# Mutations in a nanobody against a PH domain-containing protein from Caenorhabditis elegans

Target sequence: MLTFEFNNKESRFADLGEARDWLEKLEEEIALIMGMQEHCSRPTLTPKESAKNKAVVNYSAATLATLQRKKSEFEIFLKNAEDTLATVSSP

Starting nanobody, numbered sequentially along the chain: QVQLVESGGGLVQAGGSLRLSCAASGFTSSIFFTRWYRQAPGKEREWVAAILSNGGSPYYADSVKGRFTISRDNAKNTVYLQMNSLKPEDTAVYYCNVFTIDPNDNIDDYWGQGTQVTVSA

The two are predicted to dock like this:
């Protein structure tokens, strides 16, 4: 049982495989949000469309930053868990 | 109670058009975006299109750009996928997906049951 805490919330994983699958899902969400933001940076046909694109970027910016921080913390957690299992199989 | 109901699938000849609907209920304003995915037999599920809850900036996979249009009717809590110039390779089960983020930044997603689209040569 592996336990990860972020923003006072616990996530629990049965094994490293489940934890790696969860990281992969998180990476996919981040990539999609980044792609949407990049798309919203392109020229638009009208000022109304431009305003909507700016709102998309503003609306998603805090969420993206939070997910990226969550990913970074999770990567450290996963590395530590992997190192713990390697240590148990050693000396 | 969260519900996602897809509709509008069917059989169509190549070059034809279909409009898929995804009706959502039981969600709050924490919906971040609604997405369409598709899965052909023996293949992995692939992302097709996304739209934010505010209706801005639809985003598409390269394989459907210029042919598919995603849109949102806020009054009906319904997202549409207009599919034009359909090709046999568009044949798949199409799934609606809603991505939510709560105030504590927990991510959840919800899937509909899917609607079959078949494009004959």
């Amino acid at each position: 049982m592996l336990t990860f805490e972020f923003n006072n919330k616990e996530s629990r994983f049965a094994d490293l495989g489940e934890a790696r699958d969860w990281l992969e899902k998180l990476e996919e969400e981040i990539a999609l949000i980044m792609g949407m933001q990049e798309h919203c940076s392109r020229p638009t046909l009208t000022p109304k469309e431009s305003a909507k694109n700016k709102a998309v970027v503003n609306y998603s910016a805090a969420t993206l930053a939070t997910l990226q921080r969550k990913k970074s913390e999770f990567e450290i957690f996963l590395k530590n868990a992997e190192d713990t299992l390697a240590t148990v199989s050693s000396p | 109670q969260v519900q996602l109901v897809e509709s509008g699938g069917g059989l169509v000849q190549a070059g034809g058009s279909l409009r898929l609907s995804c009706a959502a209920s039981g969600f709050t304003s924490s919906i971040f975006f609604t997405r369409w995915y598709r899965q052909a037999p023996g293949k992995e599920r692939e992302w097709v299109a996304a739209i934010l809850s505010n209706g801005g900036s639809p985003y598409y996979a390269d394989s459907v750009k210029g042919r598919f249009t995603i849109s949102r009717d806020n009054a009906k809590n319904t997202v549409y996928l207009q599919m034009n110039s359909l090709k046999p390779e568009d044949t798949a089960v199409y799934y609606c997906n809603v991505f939510t983020i709560d105030p504590n930044d927990n991510i959840d997603d919800y899937w509909g049951q899917g609607t079959q689209v078949t494009v004959s040569a």

All structures and binding effects here were computed, not measured.

## F33→R and S53→M

Each mutant was compared with the reference, the best design up to that point, initially the starting nanobody. Binder F33 (CDR1) lay against target L32 and M36, while S53 (CDR2) grazed target Y59. Our calculations indicated that F33→R with S53→M disfavored complex formation. No reliable binding mode emerged, perhaps because a charged arginine suited this nonpolar patch poorly.

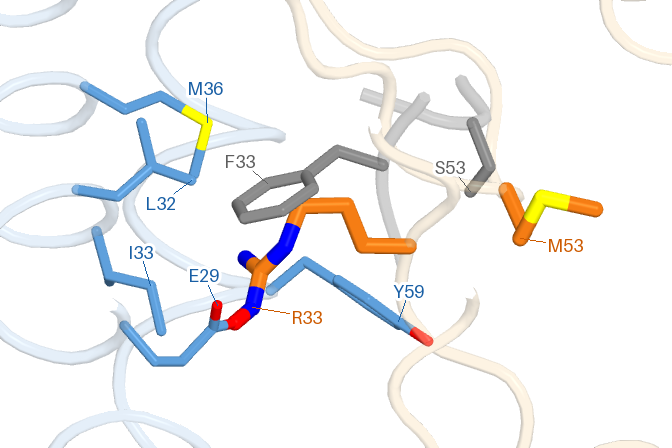
F33→R and S53→M (old side chains gray, new orange) with target L32, M36 and Y59 (blue). In every panel, a dashed line is a polar contact in that particular model; the discussion ignores those that don't recur across predictions.

## G56→Y, S57→H and D105→R

In CDR2, G56 skimmed target K52 and V56, and S57 hydrogen-bonded to target N53; D105 (CDR3) rested on target T66. With all three mutations, the binder's predicted hold loosened. Its placement was uncertain, and either CDR2 crowding or the charge reversal could have been responsible.

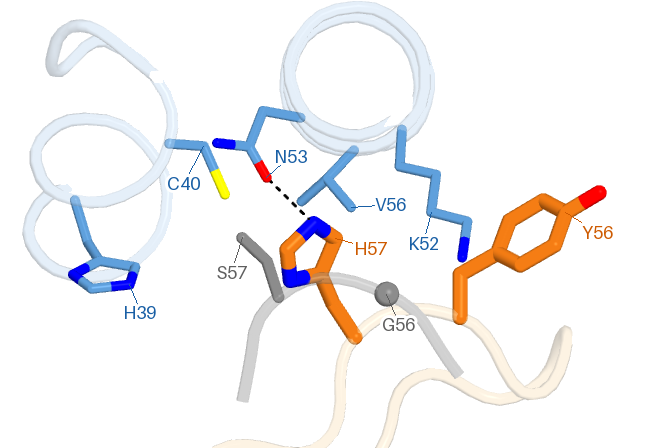
G56→Y and S57→H with target K52, N53 and V56.

## I101→V and D105→G

In CDR3, I101 only brushed target T63, and D105 lay against target T66. The predicted effect of I101→V with D105→G was favorable, and this mutant became the reference. V101 settled against target T63, and the G105 backbone hydrogen-bonded to target K70. Smaller residues may have let the loop sit closer.

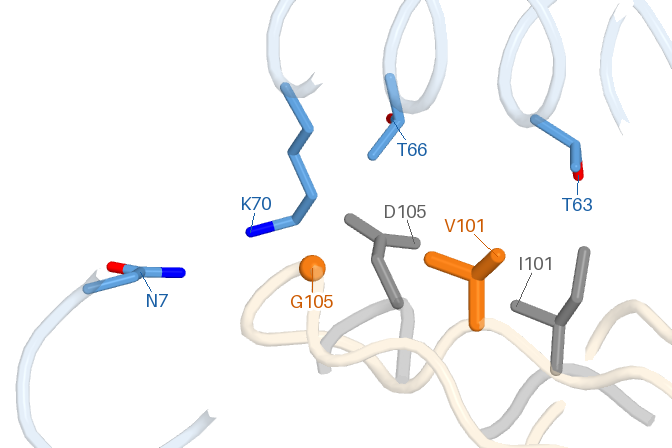
I101→V and D105→G with target T63, T66 and K70.

## L52→Y and T100→R

Binder L52 (CDR2) contacted target V56 and Y59, whereas T100 (CDR3) had no persistent partner. With L52→Y and T100→R, the binder was expected to bind more avidly, and both were carried forward. Y52 kept the leucine's contacts, reached target M36 and hydrogen-bonded to target S60; binder V101 also gained target T66. R100 merely grazed target Y59, so the broader tyrosine was the likelier, though unproven, contributor.

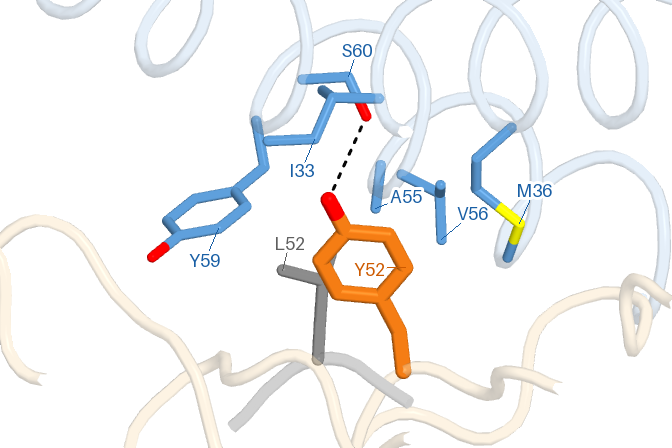
L52→Y with target M36, V56, Y59 and S60.

## G56→E and V101→I

Binder G56 lay lightly against target K52, N53 and V56. V101 contacted target T63 and T66 and made a backbone hydrogen bond to target Y59. Our calculations indicated that G56→E with V101→I strongly disfavored complex formation, leaving no dependable structure. Since earlier designs had accommodated I101, suspicion fell more on replacing the compact, flexible glycine.

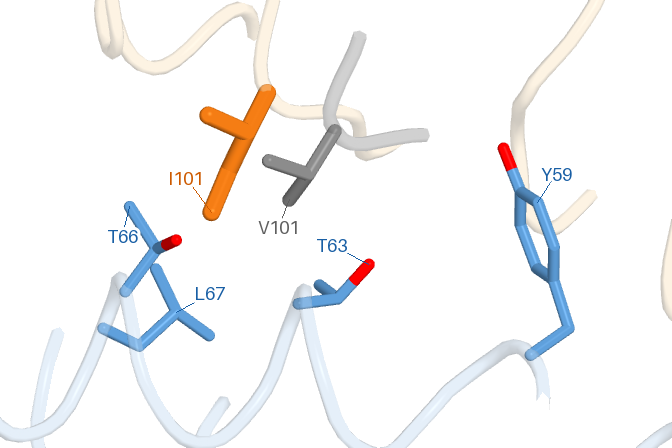
V101→I with target Y59, T63 and T66.

## R35→T and Y59→F

Binder R35 (CDR1) formed a salt bridge with target E29 and touched target L32. Binder Y59 (CDR2) lay across target L32, G35, M36 and H39. With R35→T and Y59→F, the modelled hold loosened greatly, and the binder could not be placed reliably. Threonine could not supply the salt bridge, although the missing tyrosine hydroxyl might also have mattered.

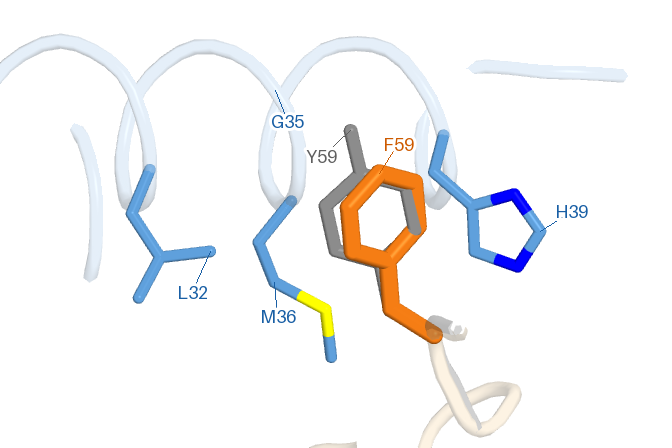
Y59→F, laid onto the reference pose, with target L32, G35, M36 and H39.

## P58→S and G105→S

Binder P58 (CDR2) and G105 made backbone hydrogen bonds to target H39 and K70, respectively. For P58→S with G105→S, the prediction was highly unfavorable, and no trustworthy complex resulted. Serine can make the same backbone bonds, so altered loop shape, perhaps from losing proline's rigidity, was a plausible cause.

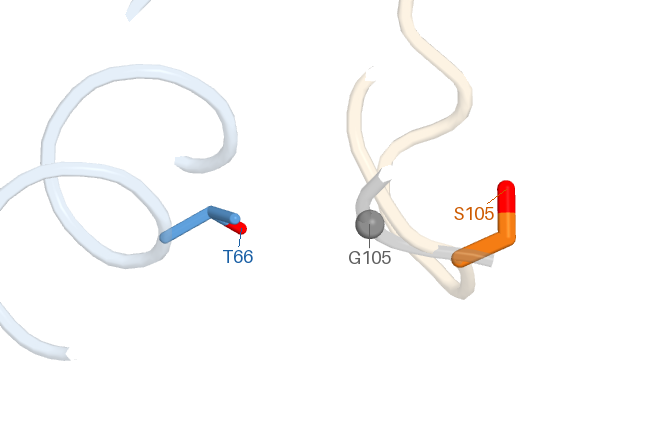
G105→S with target T66.

## S57→A, Y59→F and F99→L

Binder S57 hydrogen-bonded to target E49 and N53, and binder Y59 covered the helix from target L32 to H39. F99 (CDR3) contacted target E29, I33 and L67. With these three mutations, the binder was expected to bind far less avidly. Its position was unresolved; removing hydroxyls and an aromatic ring together left the cause ambiguous.

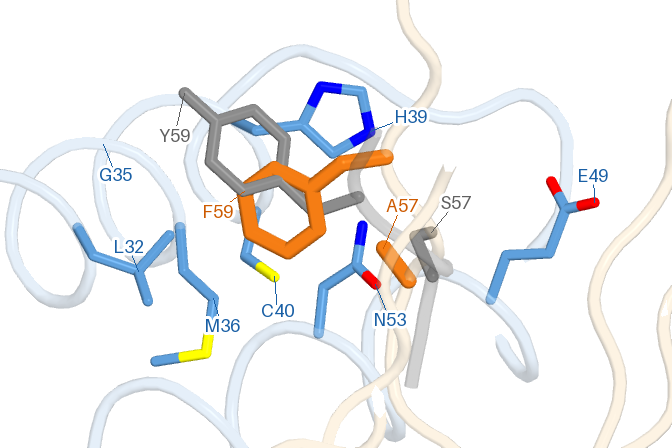
S57→A and Y59→F with target L32, H39, E49 and N53.

## Y59→S and F99→L

The ring of binder Y59 met target L32, G35, M36 and H39, and that of F99 met target E29, I33 and L67. Our calculations indicated that Y59→S with F99→L strongly disfavored complex formation. No convincing arrangement was found, possibly because the smaller side chains left both helical surfaces poorly covered.

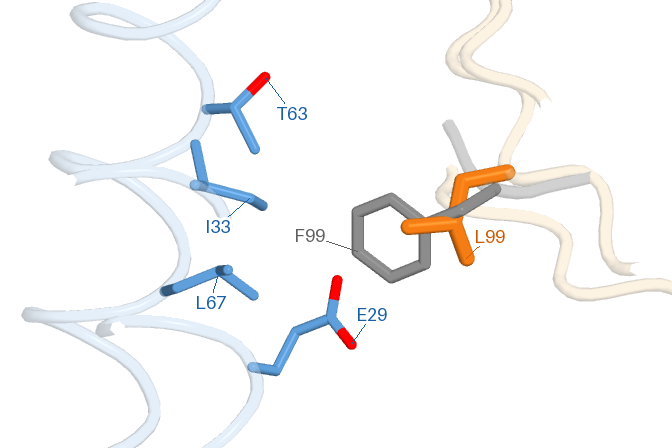
F99→L, laid onto the reference pose, with target E29, I33 and L67.

## I31→M and N54→V

Binder I31 (CDR1) touched target Y59 and bonded to it through the backbone. N54 (CDR2) hydrogen-bonded to the backbone of target K52. With I31→M and N54→V, the predicted hold loosened sharply. The binder shifted: M31 still touched target Y59, V54 met target V56, and both hydrogen bonds disappeared. Binder R35 also approached the like-charged target K25. Losing these polar anchors may have let the interface slip.

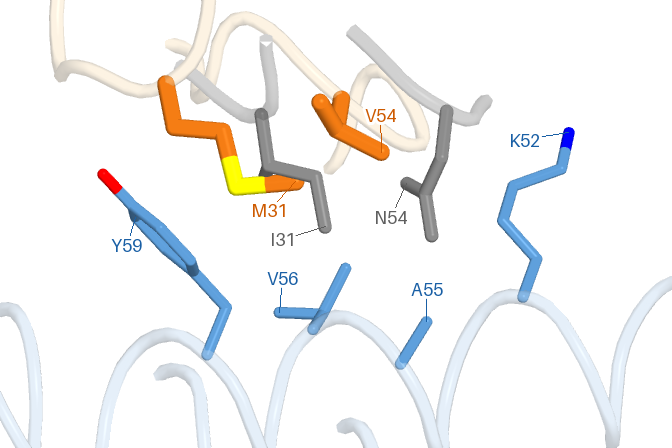
I31→M and N54→V with target K52, V56 and Y59.

## F33→Y and I107→F

Binder F33 nestled against target L32, I33 and M36. I107 (CDR3) contacted target F6, L67 and K70, with a backbone hydrogen bond to target N7. The computed effect of F33→Y with I107→F was very unfavorable. Y33 exchanged target L32 for Y59 and hydrogen-bonded to target S60, but F107 retained only target L67. Binder F99 and V101 also lost contacts, suggesting that the larger residues unsettled CDR3.

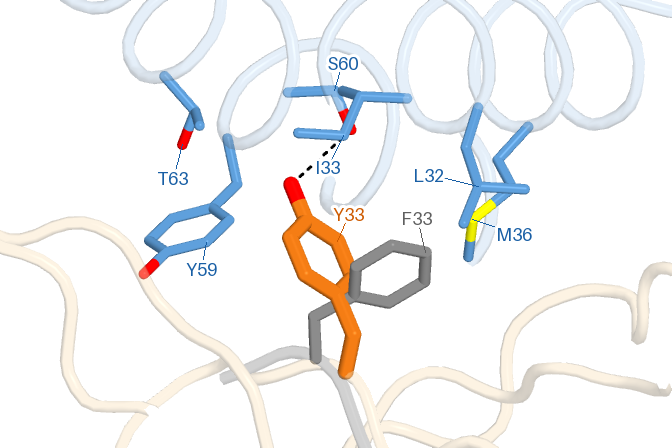
F33→Y with target I33, M36, Y59 and S60.

## I31→K, G105→D and D109→S

Binder I31 engaged target Y59, G105 bonded through its backbone to target K70, and D109 (CDR3) had no lasting partner. With these mutations, the binder was predicted to bind more avidly, and the mutant became the reference. K31 preserved the isoleucine's contacts, and S109 remained free. D105 formed a salt bridge with target R69, a hydrogen bond to target T66 and a backbone bond to target N7. This network offered the clearest explanation, although aspartate had lacked it in the starting design, so its value probably depended on context.

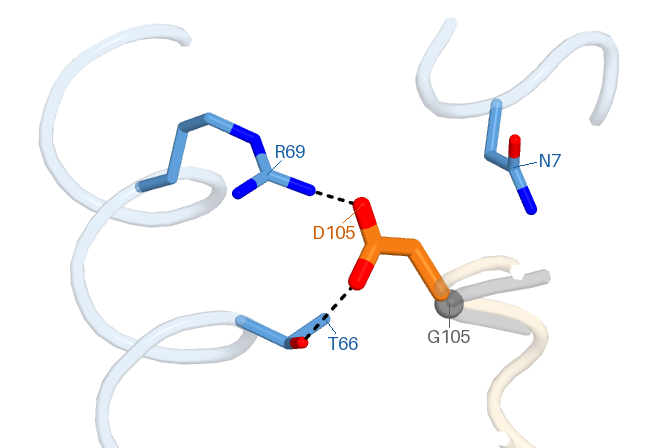
G105→D with target N7, T66 and R69.

## N54→Q and Y59→V

Binder N54 touched target K52 and bonded to its backbone, while binder Y59 spanned target L32 to H39. Our calculations indicated that N54→Q with Y59→V strongly disfavored complex formation. The binder moved, leaving Q54 without a stable partner and V59 against target C40, K52, N53 and V56. Valine was probably too small to maintain the original seating.

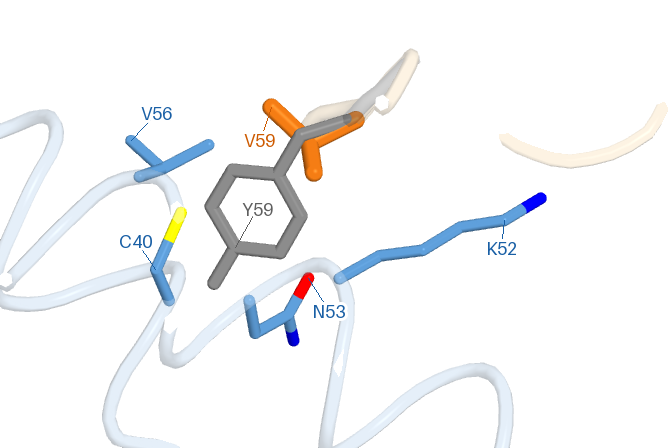
Y59→V, with the old binder laid onto the new pose, beside target C40, K52, N53 and V56.

## Y52→A, Y59→D and D105→N

Binder Y52 lay against target A55, V56 and Y59, binder Y59 covered target L32 to H39, and D105 engaged target N7, T66 and R69. With all three replaced, the computed hold loosened drastically, and no credible complex remained. Removing both rings and a salt-bridging charge presumably stripped away too much of the interface.

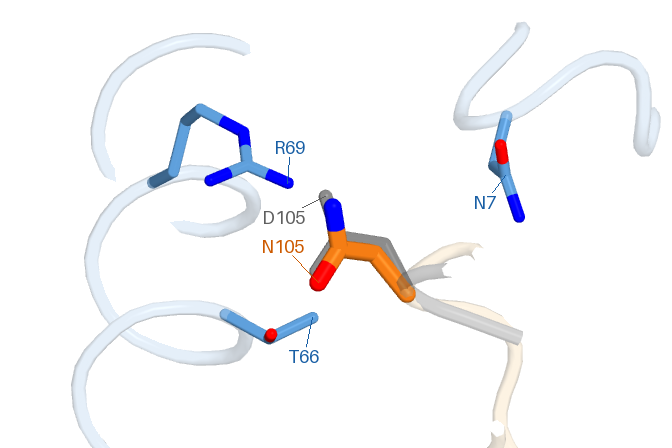
D105→N, laid onto the reference pose, with target N7, T66 and R69.

## G55→N, P58→R and F99→L

Binder G55 (CDR2) skimmed target K52, P58 made a backbone bond to target H39, and F99 contacted target E29 and L67. The prediction for this combination was highly unfavorable. In a displaced binder, N55 grazed target Y59, the R58 backbone bonded to target K52, and L99 met target I33 and T63. Binder K31 lost target Y59. A reshaped CDR2 or the missing ring might have caused the shift.

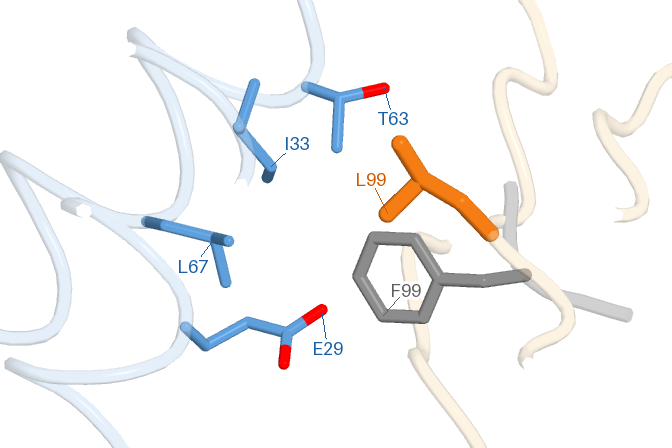
F99→L with target E29, I33, T63 and L67.

## Y52→L and R100→E

Binder Y52 covered target A55, V56 and Y59, whereas R100 only brushed the last of these. With Y52→L and R100→E, the binder was expected to bind much less avidly, and it found no well-defined position. Earlier designs had accommodated leucine, which pointed to the charge reversal, although the slight contact of R100 did not explain such an effect.

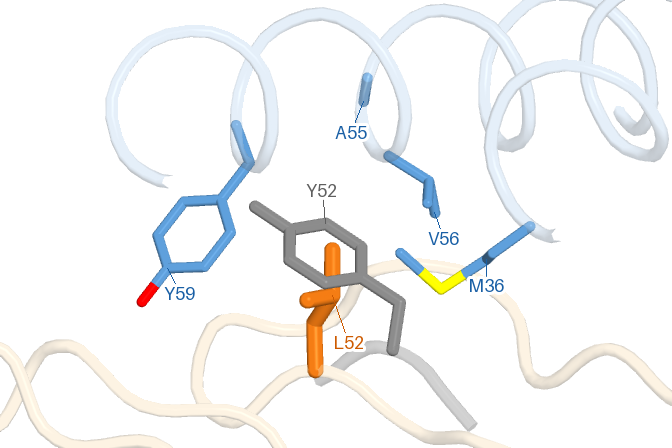
Y52→L with target A55, V56 and Y59.

## G55→H and S57→D

Binder G55 lay lightly on target K52, while S57 hydrogen-bonded to target N53 and touched target V56. Our calculations indicated that G55→H with S57→D strongly disfavored complex formation. No reliable pose emerged, perhaps because this turn could not accept added bulk or charge.

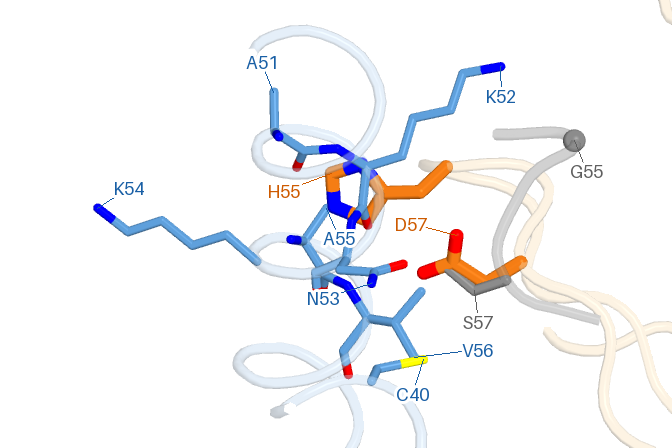
G55→H and S57→D, laid onto the reference pose, with target K52, N53 and V56.

## Y52→L, N54→V and R100→T

Binder Y52 contacted target A55, V56 and Y59, N54 bonded to the backbone of target K52, and R100 grazed target Y59. With these mutations, the predicted hold loosened. L52 lost target A55, and V54 only skimmed target K52 and A55. A new hydrogen bond from T100 to target Y59 apparently failed to compensate.

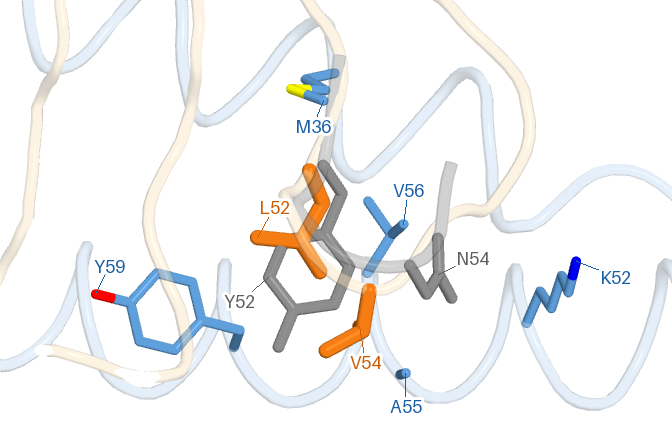
Y52→L and N54→V with target K52, A55, V56 and Y59.

## A50→I and N104→Q

Binder A50 (CDR2) touched target M36, and N104 (CDR3) made a backbone hydrogen bond to target N7. The computed effect of A50→I with N104→Q was favorable, and both were retained. I50 still met target M36, while Q104 only brushed target N7; binder S57 regained a backbone bond to target N53. Isoleucine may have filled the space beside the methionine better, but the contacts did not settle this.

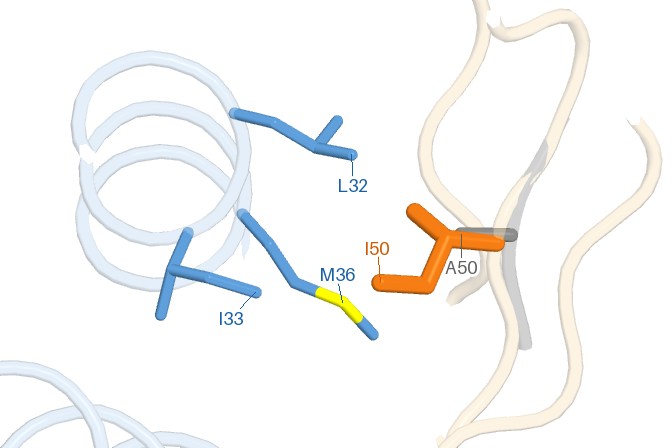
A50→I with target L32, I33 and M36.

## The resulting design

The best design carried I31→K, A50→I, L52→Y, T100→R, I101→V, N104→Q and D109→S, with position 105 back at aspartate. It had a confidently modelled interface and was predicted to bind far better than the starting nanobody.

Final sequence: QVQLVESGGGLVQAGGSLRLSCAASGFTSSKFFTRWYRQAPGKEREWVAIIYSNGGSPYYADSVKGRFTISRDNAKNTVYLQMNSLKPEDTAVYYCNVFRVDPQDNIDSYWGQGTQVTVSA

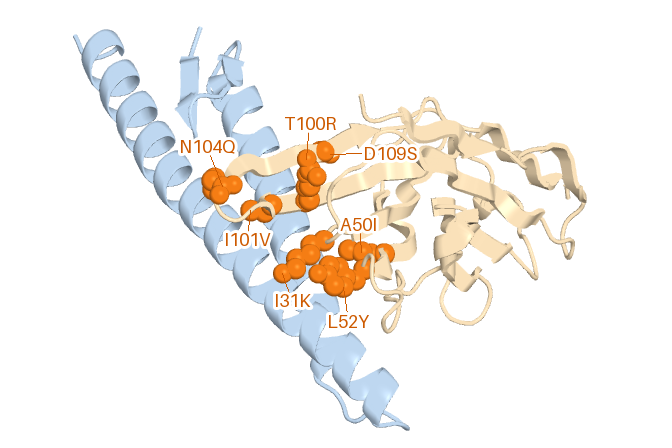
The final complex, with the target pale blue, the binder pale orange and side chains differing from the start as orange spheres.

Because mutations were always combined, individual preferences remained inferences. The predictions favored nonpolar and aromatic cover for the target's helices: binder F33, W47, I50 and Y59 over target L32 to H39, and binder Y52 against target A55, V56 and Y59. In CDR3, they favored aromatic F99 by target E29 and L67, compact V101 by target T63 and T66, and aliphatic I107 by target T66 and K70.

Around this core, the models favored complementary charges, pairing binder R35, E44, D105 and D108 with target E29, K25, R69 and K9, respectively. Short polar side chains at binder N54 and S57 bonded to target K52 and N53, within a loop that kept G55, G56 and P58.

The predictions argued against adding bulk or charge at binder positions 55 to 57, and against losing the R35 salt bridge. Every mutant that replaced binder F33, N54, P58, Y59 or F99 also fared worse, even when the replacement was chemically similar.